The target is a type II toxin-antitoxin system mRNA interferase toxin of the RelE/StbE family, from Candidatus Peregrinibacteria.

Target sequence: MRIRIINTLPKFDKNWDSLSKESQTRAFKTIELFRVNPLHPSLRLHRLHGHLKKYWSISVDLHIRIILRFEGDTAHFFSIGTHALYKKK

Starting nanobody binder, numbered sequentially along the chain: QVQLVESGGGLVQAGGSLRLSCTASGRTLSNFSVAWFRQAPGKEREFLATVFFSDGETYYMDSVKGRFTISRDKGKNTVYLQMDSLKPEDTAVYYCTATLQRRITARYWGQGTQVTVSS

This is the structural model for those sequences.
Amino acid sequence: MRIRIINTLPKFDKNWDSLSKESQTRAFKTIELFRVNPLHPSLRLHRLHGHLKKYWSISVDLHIRIILRFEGDTAHFFSIGTHALYKKK
Amino acid sequence: QVQLVESGGGLVQAGGSLRLSCTASGRTLSNFSVAWFRQAPGKEREFLATVFFSDGETYYMDSVKGRFTISRDKGKNTVYLQMDSLKPEDTAVYYCTATLQRRITARYWGQGTQVTVSS
Repeated sequence: MRIRIINTLPKFDKNWDSLSKESQTRAFKTIELFRVNPLHPSLRLHRLHGHLKKYWSISVDLHIRIILRFEGDTAHFFSIGTHALYKKK
Repeated sequence: QVQLVESGGGLVQAGGSLRLSCTASGRTLSNFSVAWFRQAPGKEREFLATVFFSDGETYYMDSVKGRFTISRDKGKNTVYLQMDSLKPEDTAVYYCTATLQRRITARYWGQGTQVTVSS
């Protein structure tokens, strides 16, 4: 699996701006690891289920996740935040 | 808006050492991650190592861990790649890249420097 391009959607950008500085730093490091080694075990990359089956999740820490979709060698980042945000859909 | 220039490449015997430099101009690297890649003839670019400028944390691919060391000098706005125990298979064009934390889609590349390791 190769990631050449990361694209971010408006919701992700808004989520990003609302993160604490410490969370942004951890997320940045997570994203740079994802860029070069998306299957690294610490990312816990996994596919979502049901009507969200086109989406994947990677973990920034115990609380914060990034929701994304793949298109060829591009990864599209849709949202970042706590697990509770994604229960609302 | 950021320009990266690699230097320090050249010809070296197997078992030897070389230090590459990547110097940025246009702005400081203080909120960037900087990585080294290489590309051998007929192969795709290969990630080697990353350093985060804010705190100096690093990450290495297993293939170069223990032989290559990435480091930064904030005062010189420069990142280094120290390459030890060089092998002929390390022959490639070496590139540095920089990614801005605030805008993770903004990525800058240097033009590359050739490293040739003779047997």

All structures and binding effects described here were computed, not measured.

The first trial made the binder mutations F52L, D55E and I104V. In CDR2, F52 lay against target F28, K29 and E32, and D55 formed a salt bridge with K29. In CDR3, I104 nestled among target T8, F12, W16, F28, I31 and F77, with a backbone hydrogen bond to R35. Predicted binding was far weaker, and the variant could not be placed reliably. Although conservative, two of the mutations removed bulk from nonpolar contacts, which may have loosened the fit.

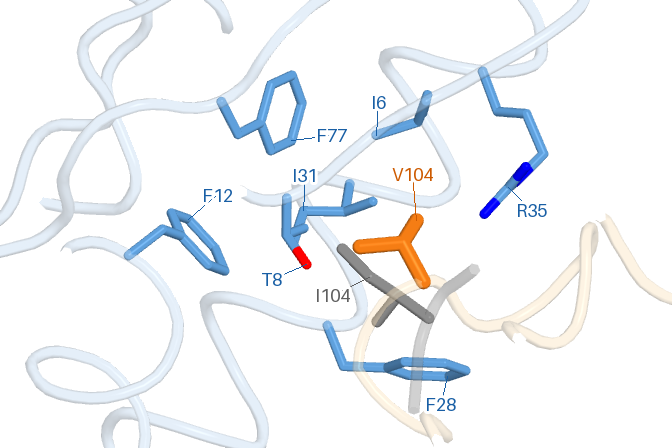
I104V with target F12, F28, I31 and F77; in the close-ups, old side chains are gray, new ones orange and target residues blue. Dashes in these pictures mark polar contacts in a single prediction; only those that persist from model to model count as bonds in the text.

Trial 2, again from the starting design, combined F52Q and I104Y with R107Y, replacing a CDR3 arginine near the like charge of target R35. It ranked far lower, with no dependable binding geometry. Any relief of repulsion was perhaps outweighed by losing the ring at 52 or crowding the site around 104.

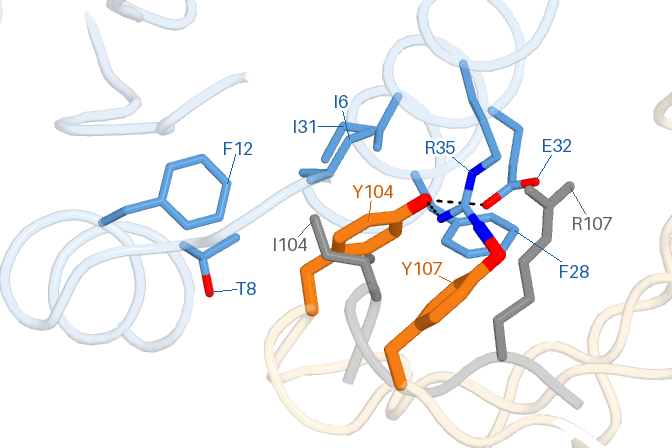
I104Y and R107Y with target F12, F28, I31 and R35.

Trial 3 paired F32M, at a CDR1 residue that grazed target F28, with D55S, at a salt-bridge partner of target K29. The predicted effect was strongly negative, and the binder's position became uncertain. Serine cannot supply the lost charge, while methionine may have supported the loop less well.

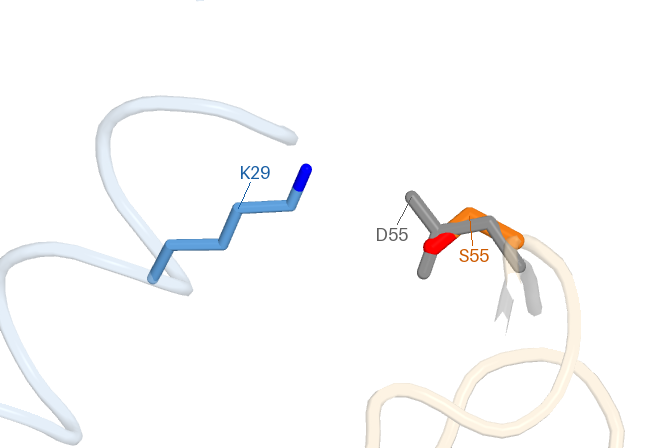
D55S beside target K29.

Trial 4 introduced S33A, R102S and T105S. Binder S33, in CDR1, touched target F28 and hydrogen-bonded to E32. In CDR3, R102 brushed target W16, and T105 brushed I6, N7 and T8. The variant came out ahead in the prediction and became the running best. A33 gave up the hydrogen bond but sat against both F28 and E32, while the two serines made only light contacts. Smaller side chains may have eased the approach, though their separate contributions were unknown.

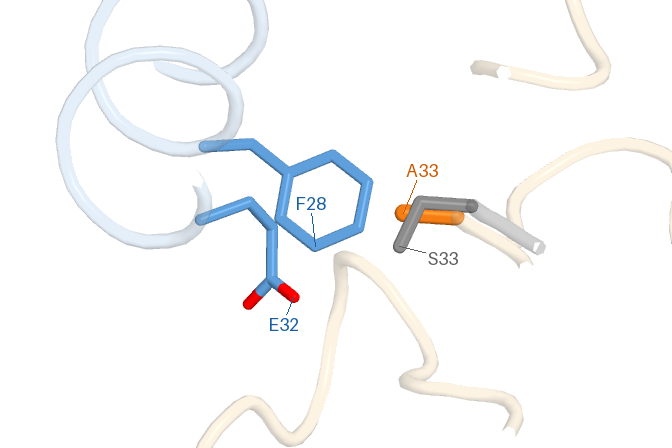
S33A with target F28 and E32.

Trial 5 applied S102Y, S105T and R107E to that design. The serines lightly touched target W16 and the I6–T8 strand, respectively, and R107 rested against target R35. The modelled interaction got weaker. Y102 skimmed target W16, K21 and Q24, T105 stayed near the strand, and E107 only grazed R35. Binder Q101 gained a hydrogen bond to target T25, so the contacts offered no clear explanation.

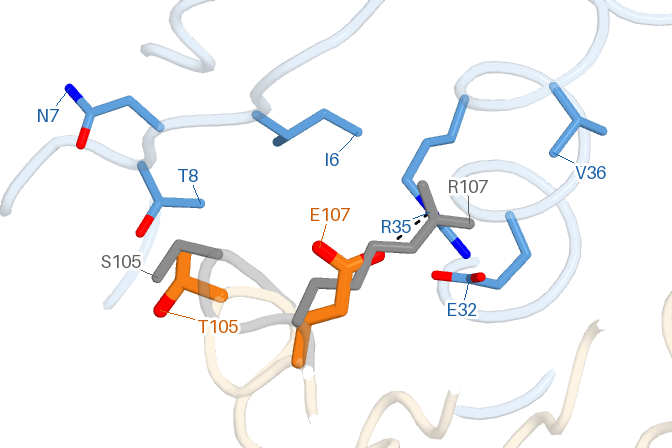
R107E and S105T with target I6, N7, T8 and R35.

Trial 6 changed the same three sites by S102R, S105I and R107E, and predicted binding was far weaker. R102 brushed target W16, and E107 formed a salt bridge with R35, but I105 found no lasting contact. Binder I104 lost target F28, F77 and its backbone bond to R35. Disturbing this hydrophobic anchor probably cost more than the charge pair returned.

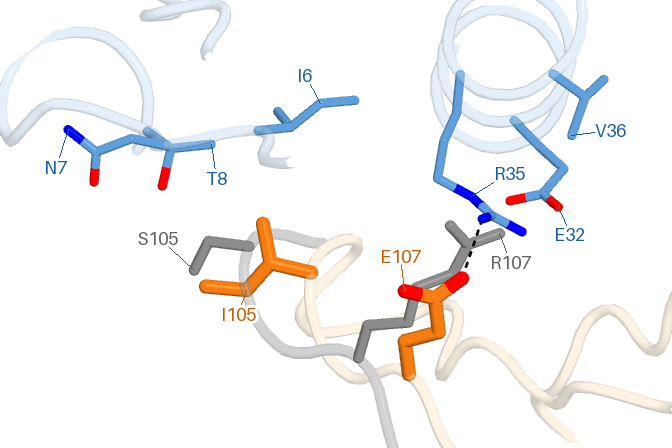
R107E and S105I with target I6, T8, E32 and R35.

Trial 7 combined F52H, I104Y and S105Y, altering the ring against target F28, K29 and E32, the anchor, and its neighbor by the target strand. It came out far behind in the prediction, without a trustworthy arrangement of the complex. Adjacent tyrosines may have been too bulky, and histidine offered a more polar surface than phenylalanine.

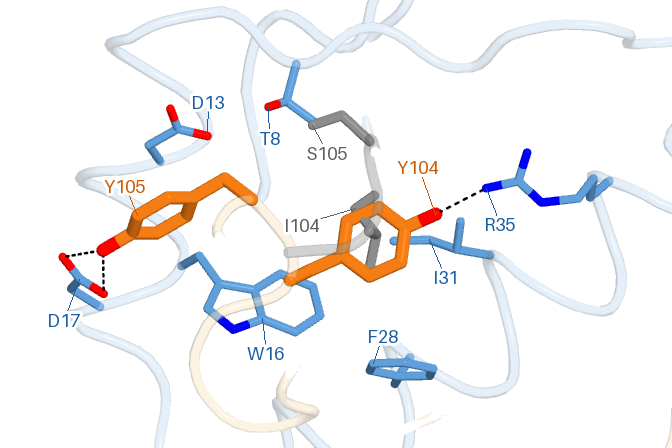
I104Y and S105Y with target T8, W16, F28 and I31.

Trial 8 made Q101M, at a CDR3 residue lying against target F28, and I104Q at the anchor. The variant ranked lower. M101 kept the F28 contact, but Q104 had no consistent partner, plausibly because an amide suited the nonpolar cluster poorly. Binder R107 exchanged its contact with target R35 for a salt bridge to E32, and binder E57 no longer lay along target K29.

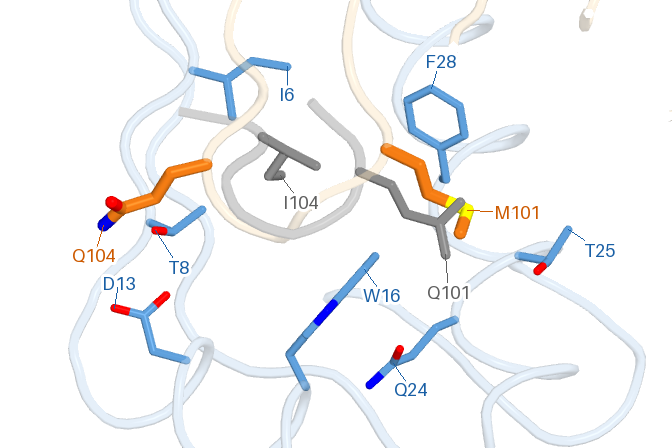
I104Q and Q101M with target T8, W16, T25 and F28.

In trial 9, F52W and I104P changed the two broad nonpolar contacts, and T99I replaced a CDR3 threonine that touched target F28 and hydrogen-bonded to E32. The modelled interaction got much weaker, and no convincing complex emerged. Proline could have distorted the loop, while the larger residues at 52 and 99 could have crowded the target helix.

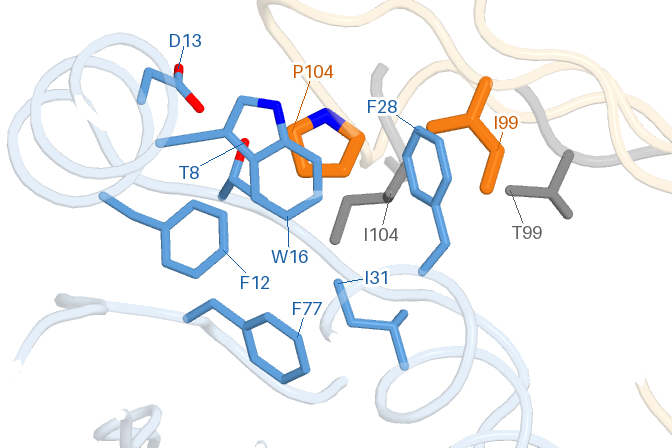
I104P and T99I with target F12, W16, F28, I31 and F77.

Trial 10 made A33I and T99S, at two binder residues that both met target F28 and E32. The predicted effect was strongly negative, leaving the binding mode unresolved. Isoleucine may not have fitted where alanine did, and serine lacked the methyl group that threonine could offer the helix.

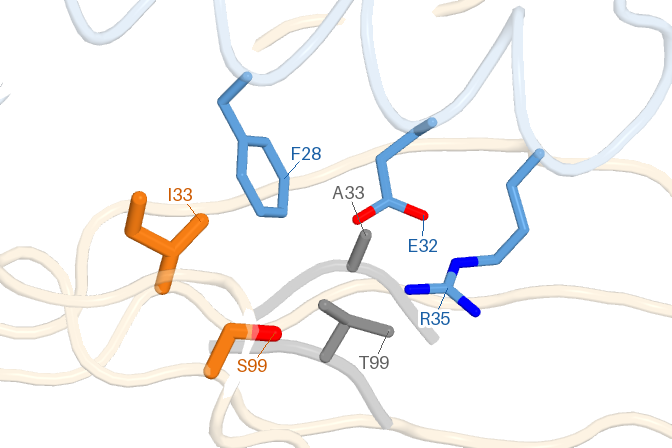
T99S and A33I with target F28, E32 and R35.

Trial 11 introduced Q101W, S105V and R107D, at residues facing target F28, the I6–T8 strand and R35, respectively. Predicted binding was weaker. W101 spread across target I6, T8, F28 and I31, V105 grazed R35, and D107 formed a salt bridge with it. However, the binder shifted: I104 lost target T8 and F28, and E57 lost its close fit against K29. Tryptophan seemingly competed for the anchor's site.

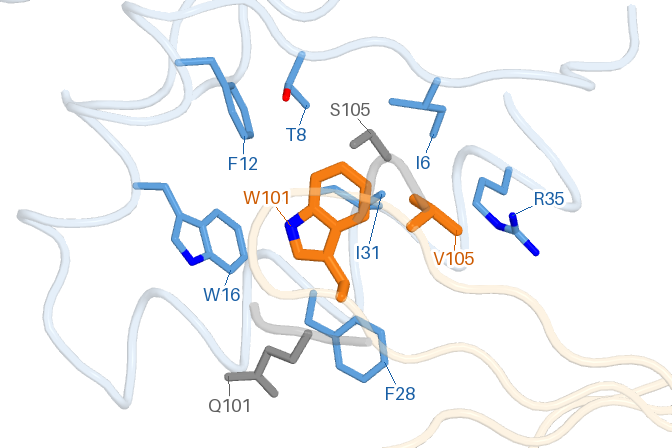
Q101W and S105V with target I6, T8, F28 and I31.

Trial 12 combined D55K, Y59L and Q101Y. Binder D55 paired with target K29, Q101 touched F28, and Y59, in CDR2, covered L33 and V36 while hydrogen-bonding to N37. The variant came out behind in the prediction. K55 had no stable partner, L59 touched target E32, L33 and V36 without the N37 bond, and Y101 met T25 and F28 and made a backbone hydrogen bond with W16. The binder moved, its framework E44 switching from target R2 to R4. The new contacts apparently did not repay the lost polar ones.

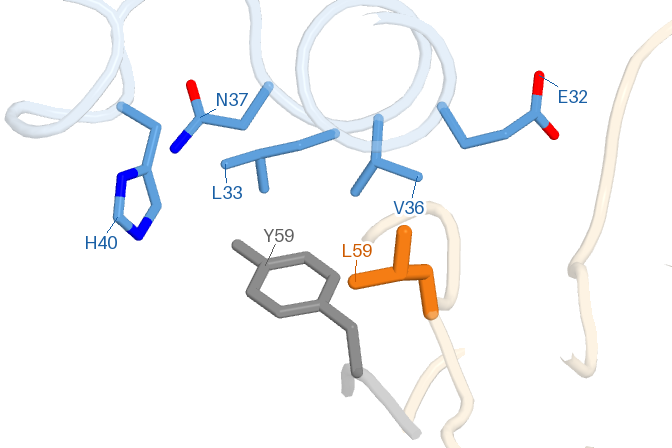
Y59L with target E32, L33, V36 and N37.

Trial 13 made D55Q, S105I and R107Y, replacing the acid at target K29, the serine by the strand and the arginine against target R35. It ranked far lower and could not be positioned with confidence. A missing salt bridge and added bulk beside the anchor were both plausible causes.

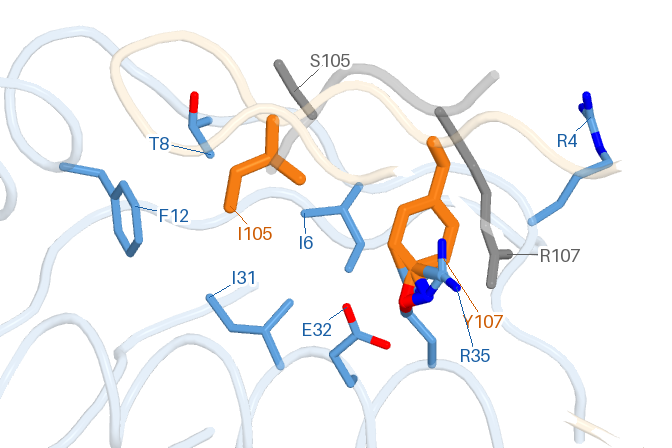
R107Y and S105I with target I6, T8, E32 and R35.

Trial 14 changed that same acid by D55N and added L100F, at a CDR3 residue that just reached target F28. The modelled interaction got weaker. F100 remained peripheral, while N55 no longer held target K29. Since asparagine nearly matches aspartate in shape, this suggested that the charge mattered, although L100F could have contributed.

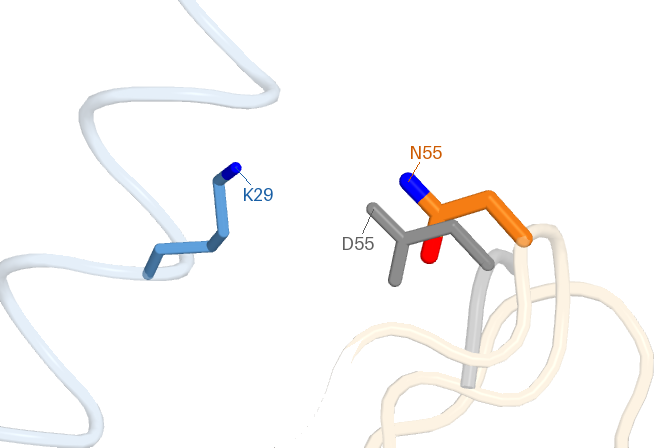
D55N beside target K29.

Trial 15 paired S54D, at a CDR2 position without a regular target partner, with R107E, opposite target R35. The predicted effect was positive, and this became the running best. D54 still made no steady contact, and E107 only skimmed target R4 and R35. A more negative binder may have suited the nearby basic residues. R107E had also appeared in two lower-ranking variants, so its companion mutations evidently mattered.

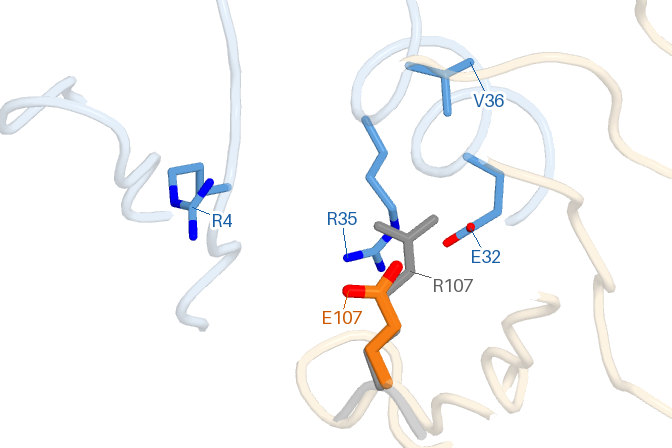
R107E with target R4, E32, R35 and V36.

Trial 16 built on this with F32Y, L100K and E107M. The first two sites grazed target F28, and the third lightly touched target R4 and R35. Predicted binding was stronger, and all three mutations were carried forward. Y32 and K100 remained marginal contacts, whereas M107 settled against R35. Methionine can lie along an arginine's hydrocarbon stem without repelling its charge, a possible but unisolated source of the gain.

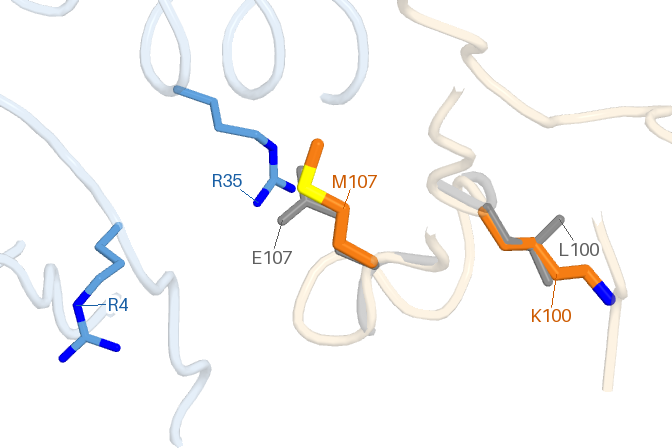
E107M and L100K with target R4 and R35.

Trial 17 made A33Y, Y59W and S105T. Binder A33 sat against target F28 and E32, Y59 met L33, V36 and N37, and S105 by now hydrogen-bonded to the backbone of I6 and T8. The variant came out far behind in the prediction, with no reliable placement. All three residues grew, and tyrosine at 33 seemed especially likely to crowd the helix.

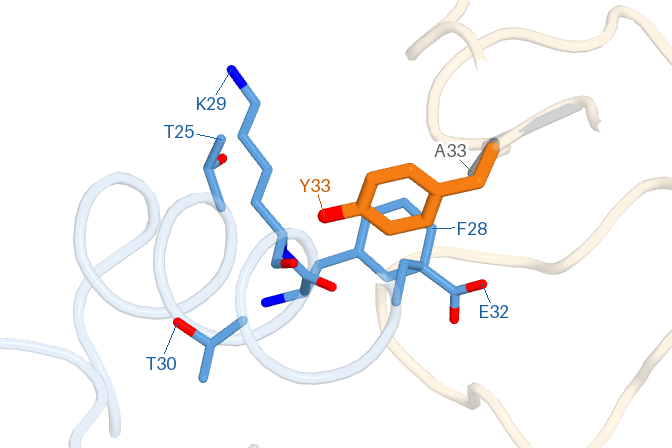
A33Y, with the variant laid onto the earlier design's pose, beside target F28, K29 and E32.

Trial 18 combined E57Q, Y59V and T99S. In CDR2, E57 lay along target K29 and formed a salt bridge with it, and Y59 covered L33 and V36; T99 rested on target E32. The predicted effect was strongly negative. Q57 kept only a hydrogen bond to K29, V59 lost touch with the target, and S99 merely brushed F28, E32 and R35. The binder shifted, with I104 trading target T8 and F77 for W16. Weakening several supports along the helix probably unseated it.

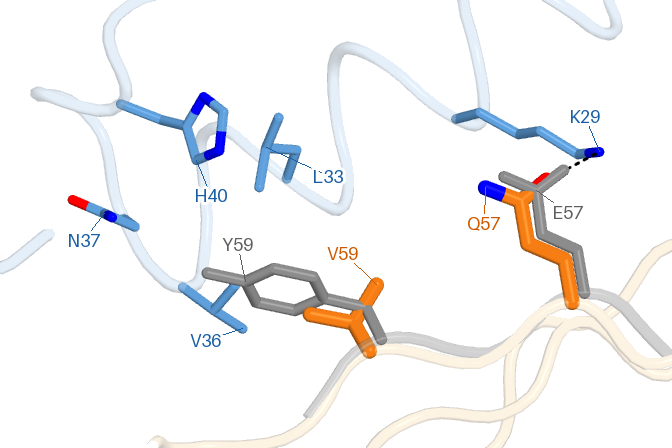
Y59V and E57Q with target K29, L33, V36 and N37.

Trial 19 made F52M, at the ring against target F28, K29 and E32, and S105D, at the serine bonded to the strand backbone. It ranked far lower. M52 kept the same partners, and D105 hydrogen-bonded to target T8 but lay near the like charge of D13. Binder T99 gained target F28, while I104 exchanged F77 for W16. Repulsion, a displaced anchor or the missing ring could each have contributed.

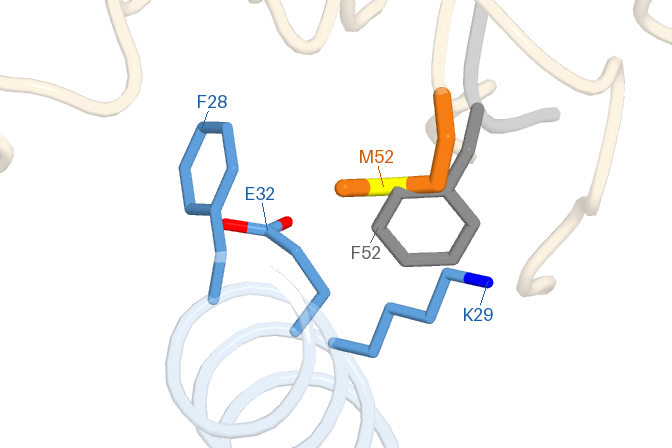
F52M with target F28, K29 and E32.

The overall best was the design from trial 16, which carried F32Y, S33A, S54D, L100K, R102S, T105S and R107M relative to the start. Its predicted binding was far stronger than the starting design's, and its interface was modelled with confidence.

Final sequence: QVQLVESGGGLVQAGGSLRLSCTASGRTLSNYAVAWFRQAPGKEREFLATVFFDDGETYYMDSVKGRFTISRDKGKNTVYLQMDSLKPEDTAVYYCTATKQSRISAMYWGQGTQVTVSS

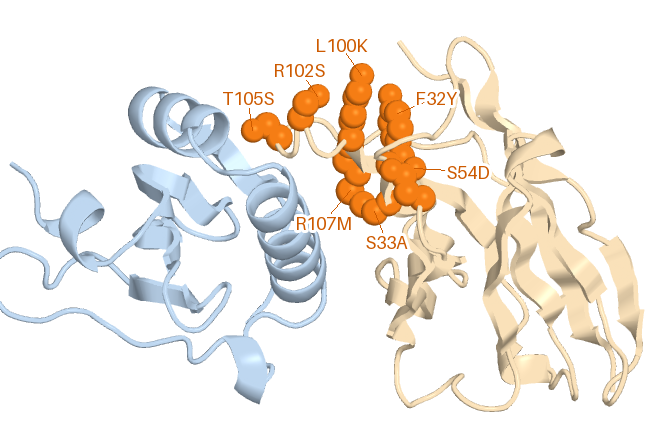
The final complex, with the target pale blue, the binder pale orange and side chains that differ from the start as orange spheres.

For this target, the predictions favored a medium-sized hydrophobic anchor, binder I104, among target T8, F12, F28, I31 and F77, with its backbone bonded to R35. Along the target helix they favored an aromatic F52 and compact A33 and T99 around F28 and E32, Q101 against F28, and the acids D55 and E57 at K29. Binder Y59 supplied both a ring for target L33 and V36 and a hydrogen bond to N37, while framework F47 and E44 met target V36 and R2. The preferred design also had a small serine at 105 to bond with the target strand and an uncharged, flexible methionine at 107 against R35.

The predictions disfavored variants that replaced I104 or F52, enlarged position 33 or 105, removed an acid from target K29 or placed one near target D13. New salt bridges and larger rings did not compensate when the anchor lost its contacts. Because every trial changed several residues, these preferences were better supported as a pattern than as the effect of any single mutation.